# Editing a helical minibinder against a UBC core domain-containing protein

The target is a UBC core domain-containing protein.

Target sequence: MACPTSTSAAVLRLQSDLRAIKNSPPEGCSASPSDDSNVFVWSATVLGPDDSAWEGGIFSLRITFGDRYPEKPPKVRFTSDIFHPNVYNDGTLCLDLLQDQWSPCHNICTLLTSIQSLLTDPNCSSPANPEAANIYMKDRVAYNKRVRRLAQKSVEG

Starting binder sequence: QRKEKKRKIKKLKKKLKIVKKILKNIKKRYKRARKKISDEDDEGGRERIKKIDEKFKHLLPLLKQKERKLKRELKRMEKELEKQ

Here is the predicted structure of the unmutated complex.
């Protein structure tokens, strides 16, 4: 006797992602749904990578999945103050992985790992934040100083 | 070899000190923020407490895990140095 189910493919995949990140969280990353009643909106925290200008920083993100996940990528927005060539002023993350390089084999764990890597290896070719990209390329010392200040601010509140 | 191990141990101790300081500051600020909201005793206070609790539910385990990892690595490196 089979019970009917209305559980969508997106919900099943997000439940799998939740198990994956609970069992084997990427180093320095934590994430879960913001509200138990809505599995499509997650909150995440990413620690600044060791041995980088971001070290000691604590950065919050909102990750919004659509009903076409995992066929379509989620949207990712930093809710902490951030200064990065690939992050728009409103916090929206611009990353090829979240656009034309997306593949359904990615999950919450690989996404968070990619975001951590991007923090230390920005793509300045088509920046979301031209000011940040210009300072990053032109005066790395000034860029790092500003980023360290943001990392310190993130801990304060 | 032995000098390199001592250098790595010094680096790990510095990282551990930083993580411990952040963890202490975060716990203190969480307690202070929660108390301030409770002392205000207004209708929106429960909602604000829920928001800061959600923020800290990720942060505290994450920092504790990092602390434990650094402690284990430091202990391992010191043991290796003693064997030489």
């Amino acid at each position: 006797m089979a019970c009917p189910t209305s559980t969508s493919a997106a919900v099943l995949r997000l439940q799998s992602d939740l198990r994956a990140i609970k069992n084997s969280p990427p180093e320095g990353c934590s994430a879960s749904p913001s509200d138990d009643s809505n599995v499509f909106v997650w909150s995440a925290t990413v620690l600044g990578p060791d041995d980088s200008a971001w070290e000691g920083g604590i950065f919050s993100l909102r990750i919004t999945f659509g009903d076409r996940y995992p066929e379509k990528p989620p949207k990712v927005r930093f809710t902490s103050d951030i200064f990065h060539p690939n992050v728009y002023n409103d916090g929206t993350l611009c990353l090829d992985l979240l656009q034309d390089q997306w593949s359904p084999c990615h999950n919450i764990c690989t996404l968070l790992t990619s975001i951590q890597s991007l923090l230390t290896d920005p793509n300045c070719s088509s920046p979301a934040n031209p000011e940040a990209a210009n300072i990053y390329m032109k005066d790395r010392v000034a860029y790092n100083k500003r980023v360290r200040r943001l990392a310190q601010k993130s801990v304060e509140g | 070899q032995r000098k390199e191990k001592k250098r790595k141990i010094k680096k790990l101790k510095k990282k551990l000190k930083i993580v411990k300081k952040i963890l202490k500051n975060i716990k203190k600020r969480y307690k202070r923020a929660r108390k301030k909201i409770s002392d205000e005793d207004d209708e929106g206070g429960r909602e604000r407490i829920k928001k800061i609790d959600e923020k800290f539910k990720h942060l505290l385990p994450l920092l504790k895990q990092k602390e434990r990892k650094l402690k284990r690595e430091l202990k391992r490196m010191e043991k290796e140095l003693e064997k030489q």

Every structure and outcome here is computed, and none comes from a measurement.

## Variant 1

R to Q at position 29 of the binder is computed to be neutral. From helix 1, R29 hydrogen-bonds to the backbone of target E156 and rests against G157, whereas the glutamine cannot be placed reliably. Those contacts seem dispensable in the starting design, which remains the running best.

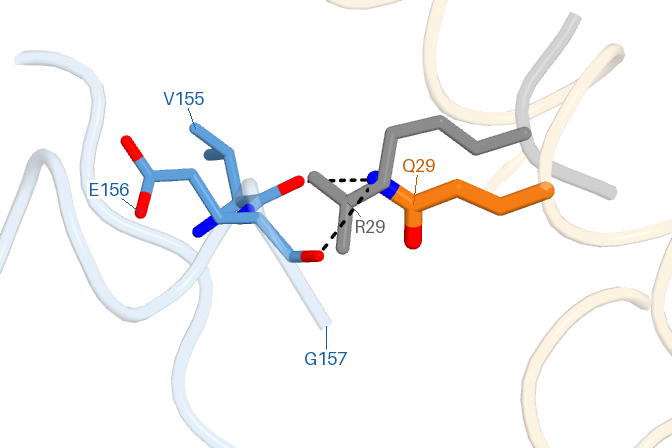
R to Q at position 29, with the old side chain gray, the new one orange, and target V155, E156 and G157 blue. Here and below, any dashes link polar atoms that lie close in one sampled model; some don't hold up in repeat predictions, and the text doesn't count them.

## Variant 2

L to F at position 63 makes no appreciable difference to the calculation and is not kept. L63, on helix 2, only grazes target L47 and I58, and the position of the larger ring is uncertain.

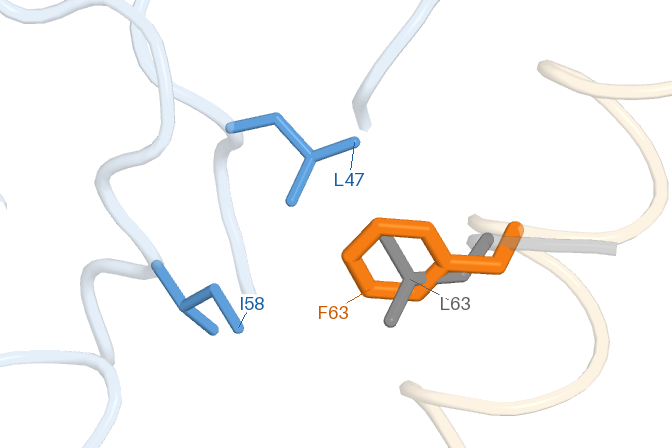
L to F at position 63, beside target L47 and I58.

## Variant 3

The calculation is indifferent to E to Q at position 54. On helix 2, E54 hydrogen-bonds to target S43, while glutamine bonds to target S32 and the P33 backbone. Binder H58 also loses its bond to target S43 and its packing against S30. Gains and losses may cancel, and E54 stays.

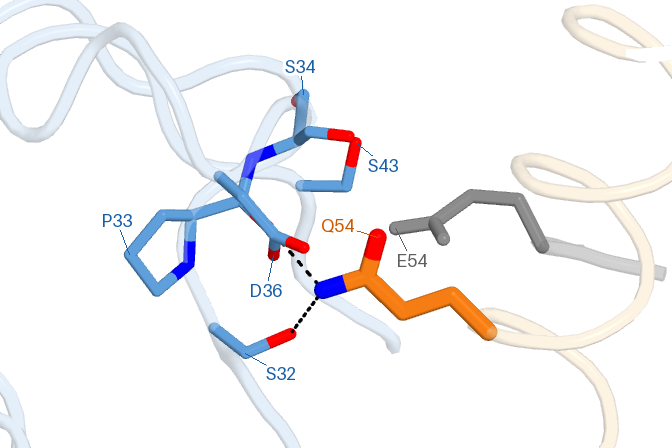
E to Q at position 54, with target S32, P33 and S43.

## Variant 4

N to V at position 25 is strongly favored by the calculation. The asparagine, on helix 1, has no lasting contact with the target, but valine packs against target V155. Pairing two nonpolar side chains plausibly shields both from water.

The gain comes even though binder E54 and H58 lose their hydrogen bonds to target S43, and binder L62 loses contact with target S30. This variant becomes the running best.

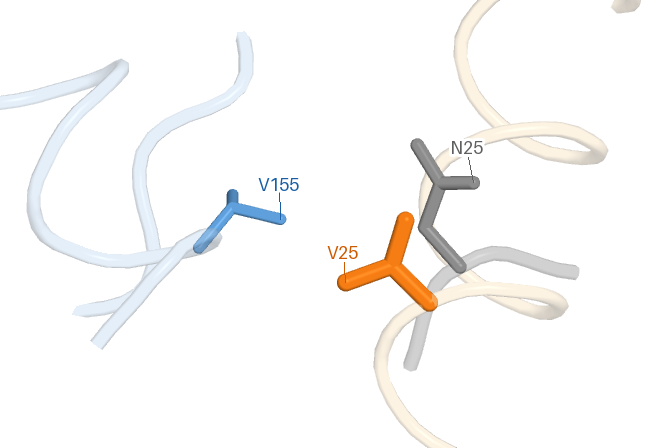
N to V at position 25, beside target V155.

## Variant 5

Q to R at position 65 comes out neutral. Q65, on helix 2, does not consistently reach the target. Arginine lies against target P25 and hydrogen-bonds to the C29 backbone, while binder L62 regains target S30. The cost of immobilizing a flexible side chain may offset these additions, and the edit is dropped.

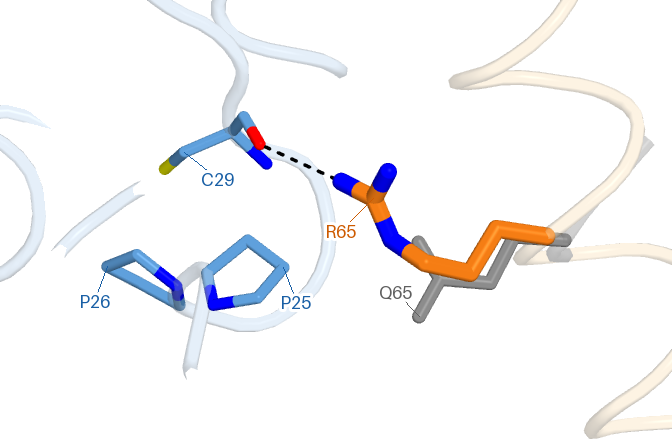
Q to R at position 65, with target P25, P26 and C29.

## Variant 6

L to M at position 63 is computed to be highly unfavorable. In the running best, L63 packs against target L47, and methionine does too, so the contacts do not explain the loss. Branched leucine, which stays, may fit better than a more flexible chain.

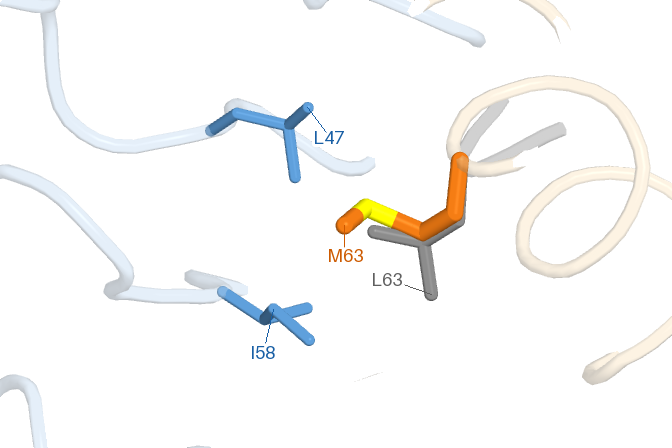
L to M at position 63, near target L47 and I58.

## Variant 7

The calculation strongly disfavors K to M at position 15. K15, on helix 1, forms a salt bridge with D51 in a target loop. Methionine is similarly long but uncharged, and has no well-defined placement. Losing the charge pair is the likely cause, and lysine is retained.

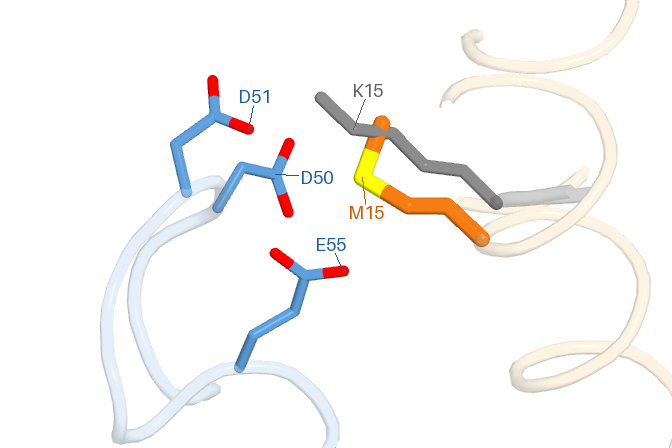
K to M at position 15, with target D50, D51 and E55.

## Variant 8

V to A at position 25 is computed to be unfavorable. Valine sits against target V155, which alanine only just reaches. Together with the original asparagine, this suggests that the position needs both nonpolar character and enough bulk. V25 stays.

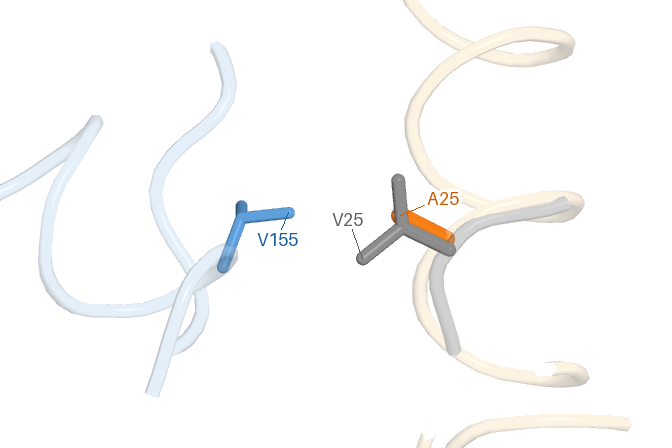
V to A at position 25, beside target V155.

## Variant 9

K to Y at position 15 is heavily disfavored by the calculation and is discarded. The salt bridge to target D51 disappears, and the ring cannot be positioned with confidence. Two quite different uncharged replacements now point to positive charge as what matters beside this acidic loop.

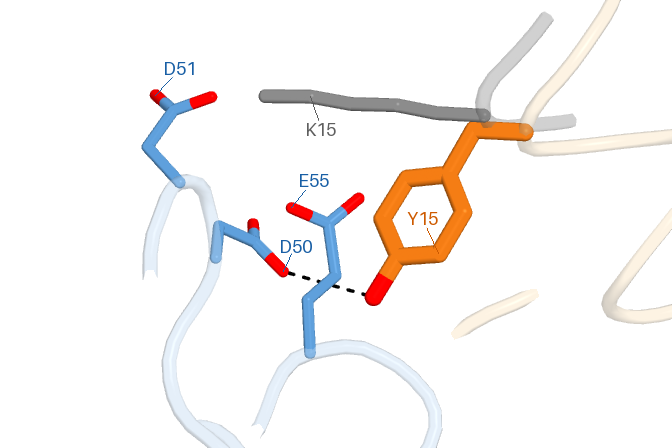
K to Y at position 15, with target D50, D51 and E55.

## Variant 10

L to F at position 63, now in the design carrying V25, is computed to be very unfavorable. Leucine's contact with target L47 gives way to a ring of uncertain placement, so L63 stays.

The same edit is neutral in variant 2, where leucine only brushes the target. It may have more to lose once it is properly packed, so an edit's effect need not transfer between backgrounds.

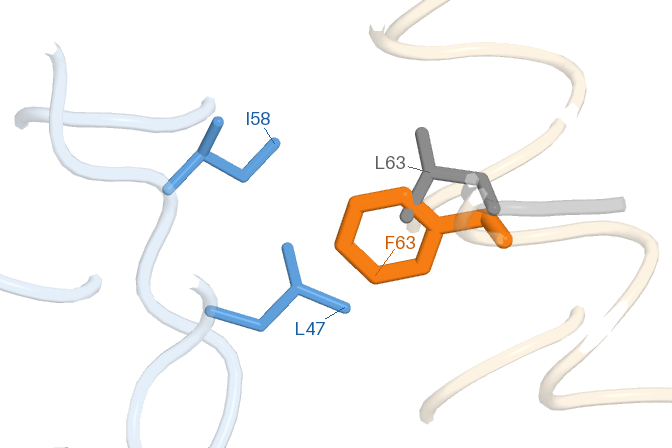
L to F at position 63, near target L47 and I58.

## Variant 11

K to R at position 11 is neither favored nor disfavored. Either side chain forms a salt bridge from helix 1 to target D51, so the two positive groups appear interchangeable. Binder L62 picks up target S30 without evident benefit, and K11 remains.

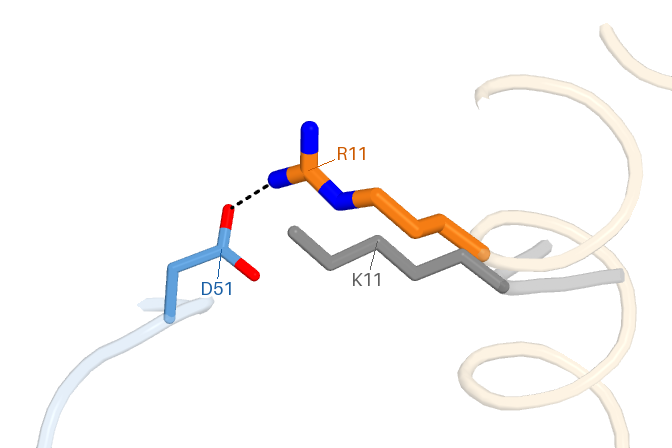
K to R at position 11, beside target D51.

## Variant 12

L to H at position 59 is computed to be highly favorable. Both residues pack from helix 2 against I58 in a target strand, and the contact changes lie nearby. Binder E54 and H58 regain hydrogen bonds to target S43, and binder K57 gains one to the target P33 backbone. Meanwhile, H58 loses its bond to target S32, and binder L63 comes away from target L47.

Histidine may help seat the helix against this serine-rich surface, though its own contact does not explain the gain. The variant becomes the running best.

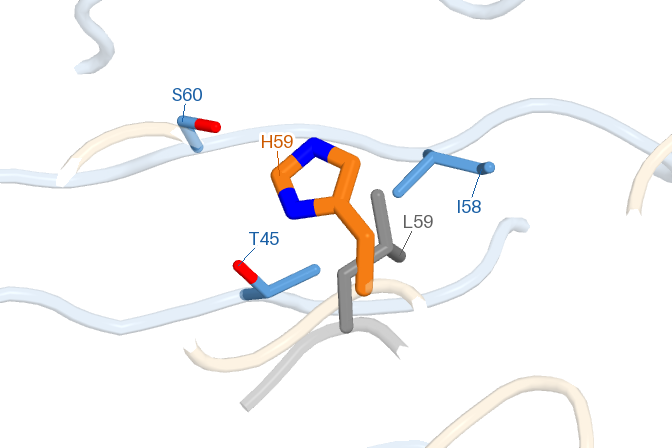
L to H at position 59, with target T45, I58 and S60.

## Variant 13

The calculation favors I to M at position 22. From helix 1, isoleucine touches target G56 and V155. Methionine keeps both and extends to target G57 and I58, probably because its longer, flexible chain can lie along the backbone that glycines leave exposed.

Binder I18 also gains contact with target E55, and binder V25 with target E156, while binder I26 loses target I58. M22 joins V25 and H59 in the running best.

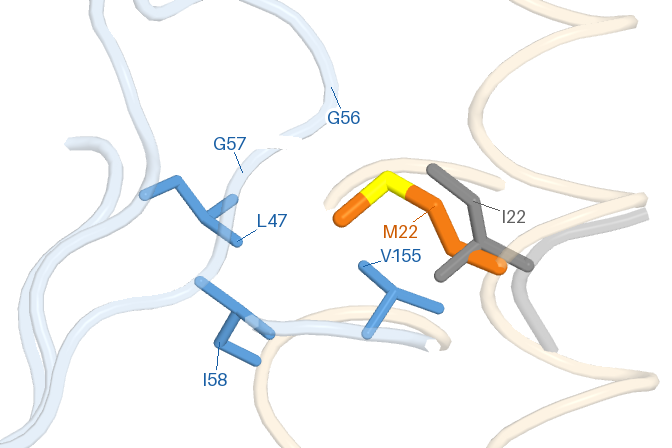
I to M at position 22, with target G56, G57, I58 and V155.

## Variant 14

Q to R at position 65, tried on this newer background, is again computed to be neutral. Glutamine has no stable partner, whereas arginine touches target P25 and hydrogen-bonds to the backbones of P26 and C29. Extra contacts alone do not ensure better predicted binding, and Q65 stays.

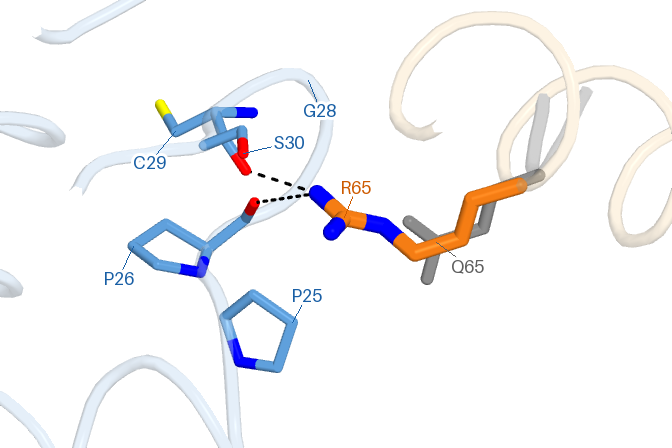
Q to R at position 65, near target P25, P26 and C29.

## Variant 15

K to R at position 21 leaves the prediction essentially unchanged and is not adopted. Neither residue engages the target steadily from this helix 1 position, and the charge is conserved.

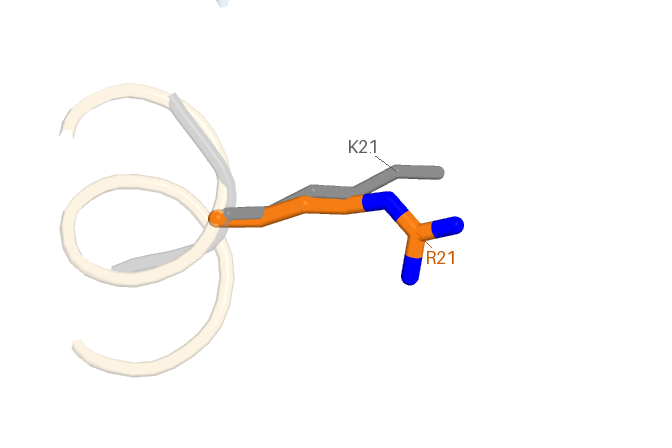
K to R at position 21, with no target residue close enough to show.

## Variant 16

For E to R at position 73, the computed effect is neutral, so E73 remains. Neither side chain holds a target contact from this part of helix 2, which probably explains why even a charge reversal is tolerated.

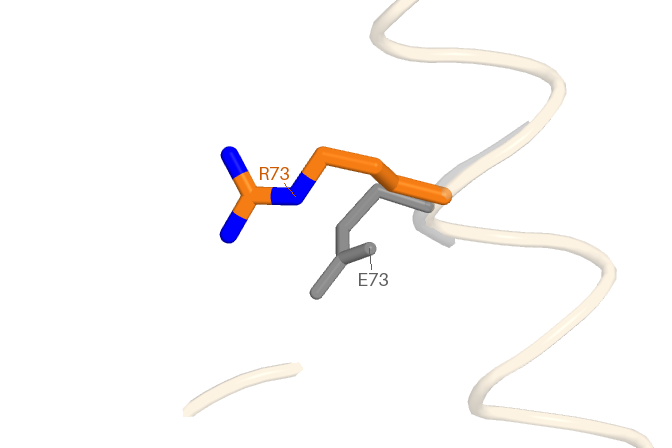
E to R at position 73, with no target residue near enough to draw.

## Variant 17

R to Y at position 29 is disfavored by the calculation and is not kept. In the running best, R29 hydrogen-bonds to the backbone of target V155 and lies against V155 and E156. Tyrosine touches only target G157. Binder H58 also gains a bond to target S32 but loses contact with T45.

Arginine may suit the backbone carbonyls at this target helix's end. Glutamine is tolerated in variant 1, however, so the penalty could reflect either the newer background or the bulky ring.

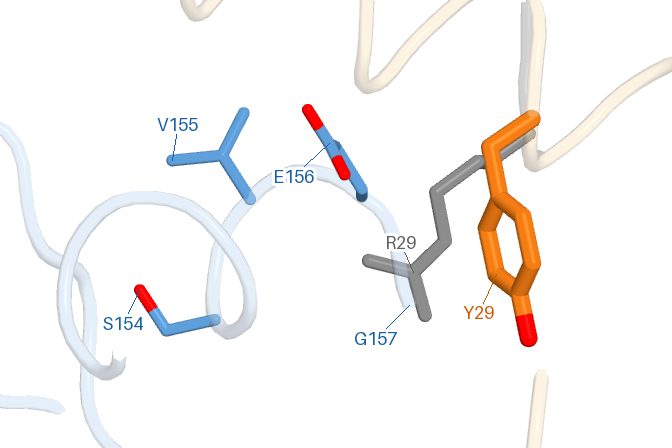
R to Y at position 29, with target S154, V155, E156 and G157.

## The best design and what this target wants

The overall best is variant 13, which combines N to V at position 25, L to H at position 59 and I to M at position 22. The calculation strongly favors it over the start, and its interface is predicted with confidence.

Final binder sequence: QRKEKKRKIKKLKKKLKIVKKMLKVIKKRYKRARKKISDEDDEGGRERIKKIDEKFKHHLPLLKQKERKLKRELKRMEKELEKQ

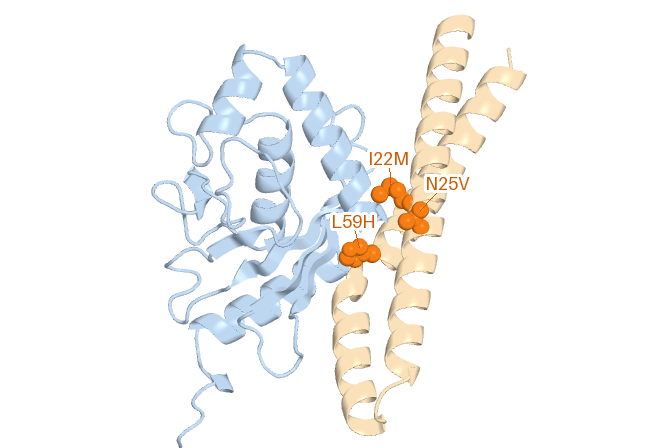
The final complex, with the target pale blue, the binder pale orange and side chains that differ from the start as orange spheres.

On binder helix 1, the predictions favor positive charge facing the target's acidic D50 and D51 loop: lysine at 15, and lysine or arginine at 11. They also favor nonpolar side chains with enough reach around target V155, namely methionine at 22 and valine at 25, alongside I26. Binder R29 adds a hydrogen bond to the target backbone there.

On helix 2, they favor histidine over leucine at 59, against target I58, and leucine at 63. Polar binder residues E54, K57 and H58 hydrogen-bond to the serine-rich strands. Binder L62 covers target T45 and L47, while binder K66 and K69 pair with target D50 and E27, respectively. Positions 57, 58, 62, 66 and 69 are never edited, so their preferences are inferred from modelled contacts alone.

The predictions argue against removing the charge at 15, shrinking the valine at 25, or placing tyrosine at 29 or methionine or phenylalanine at 63 in the improved designs. Arginine at 21, 65 or 73 brings no predicted benefit.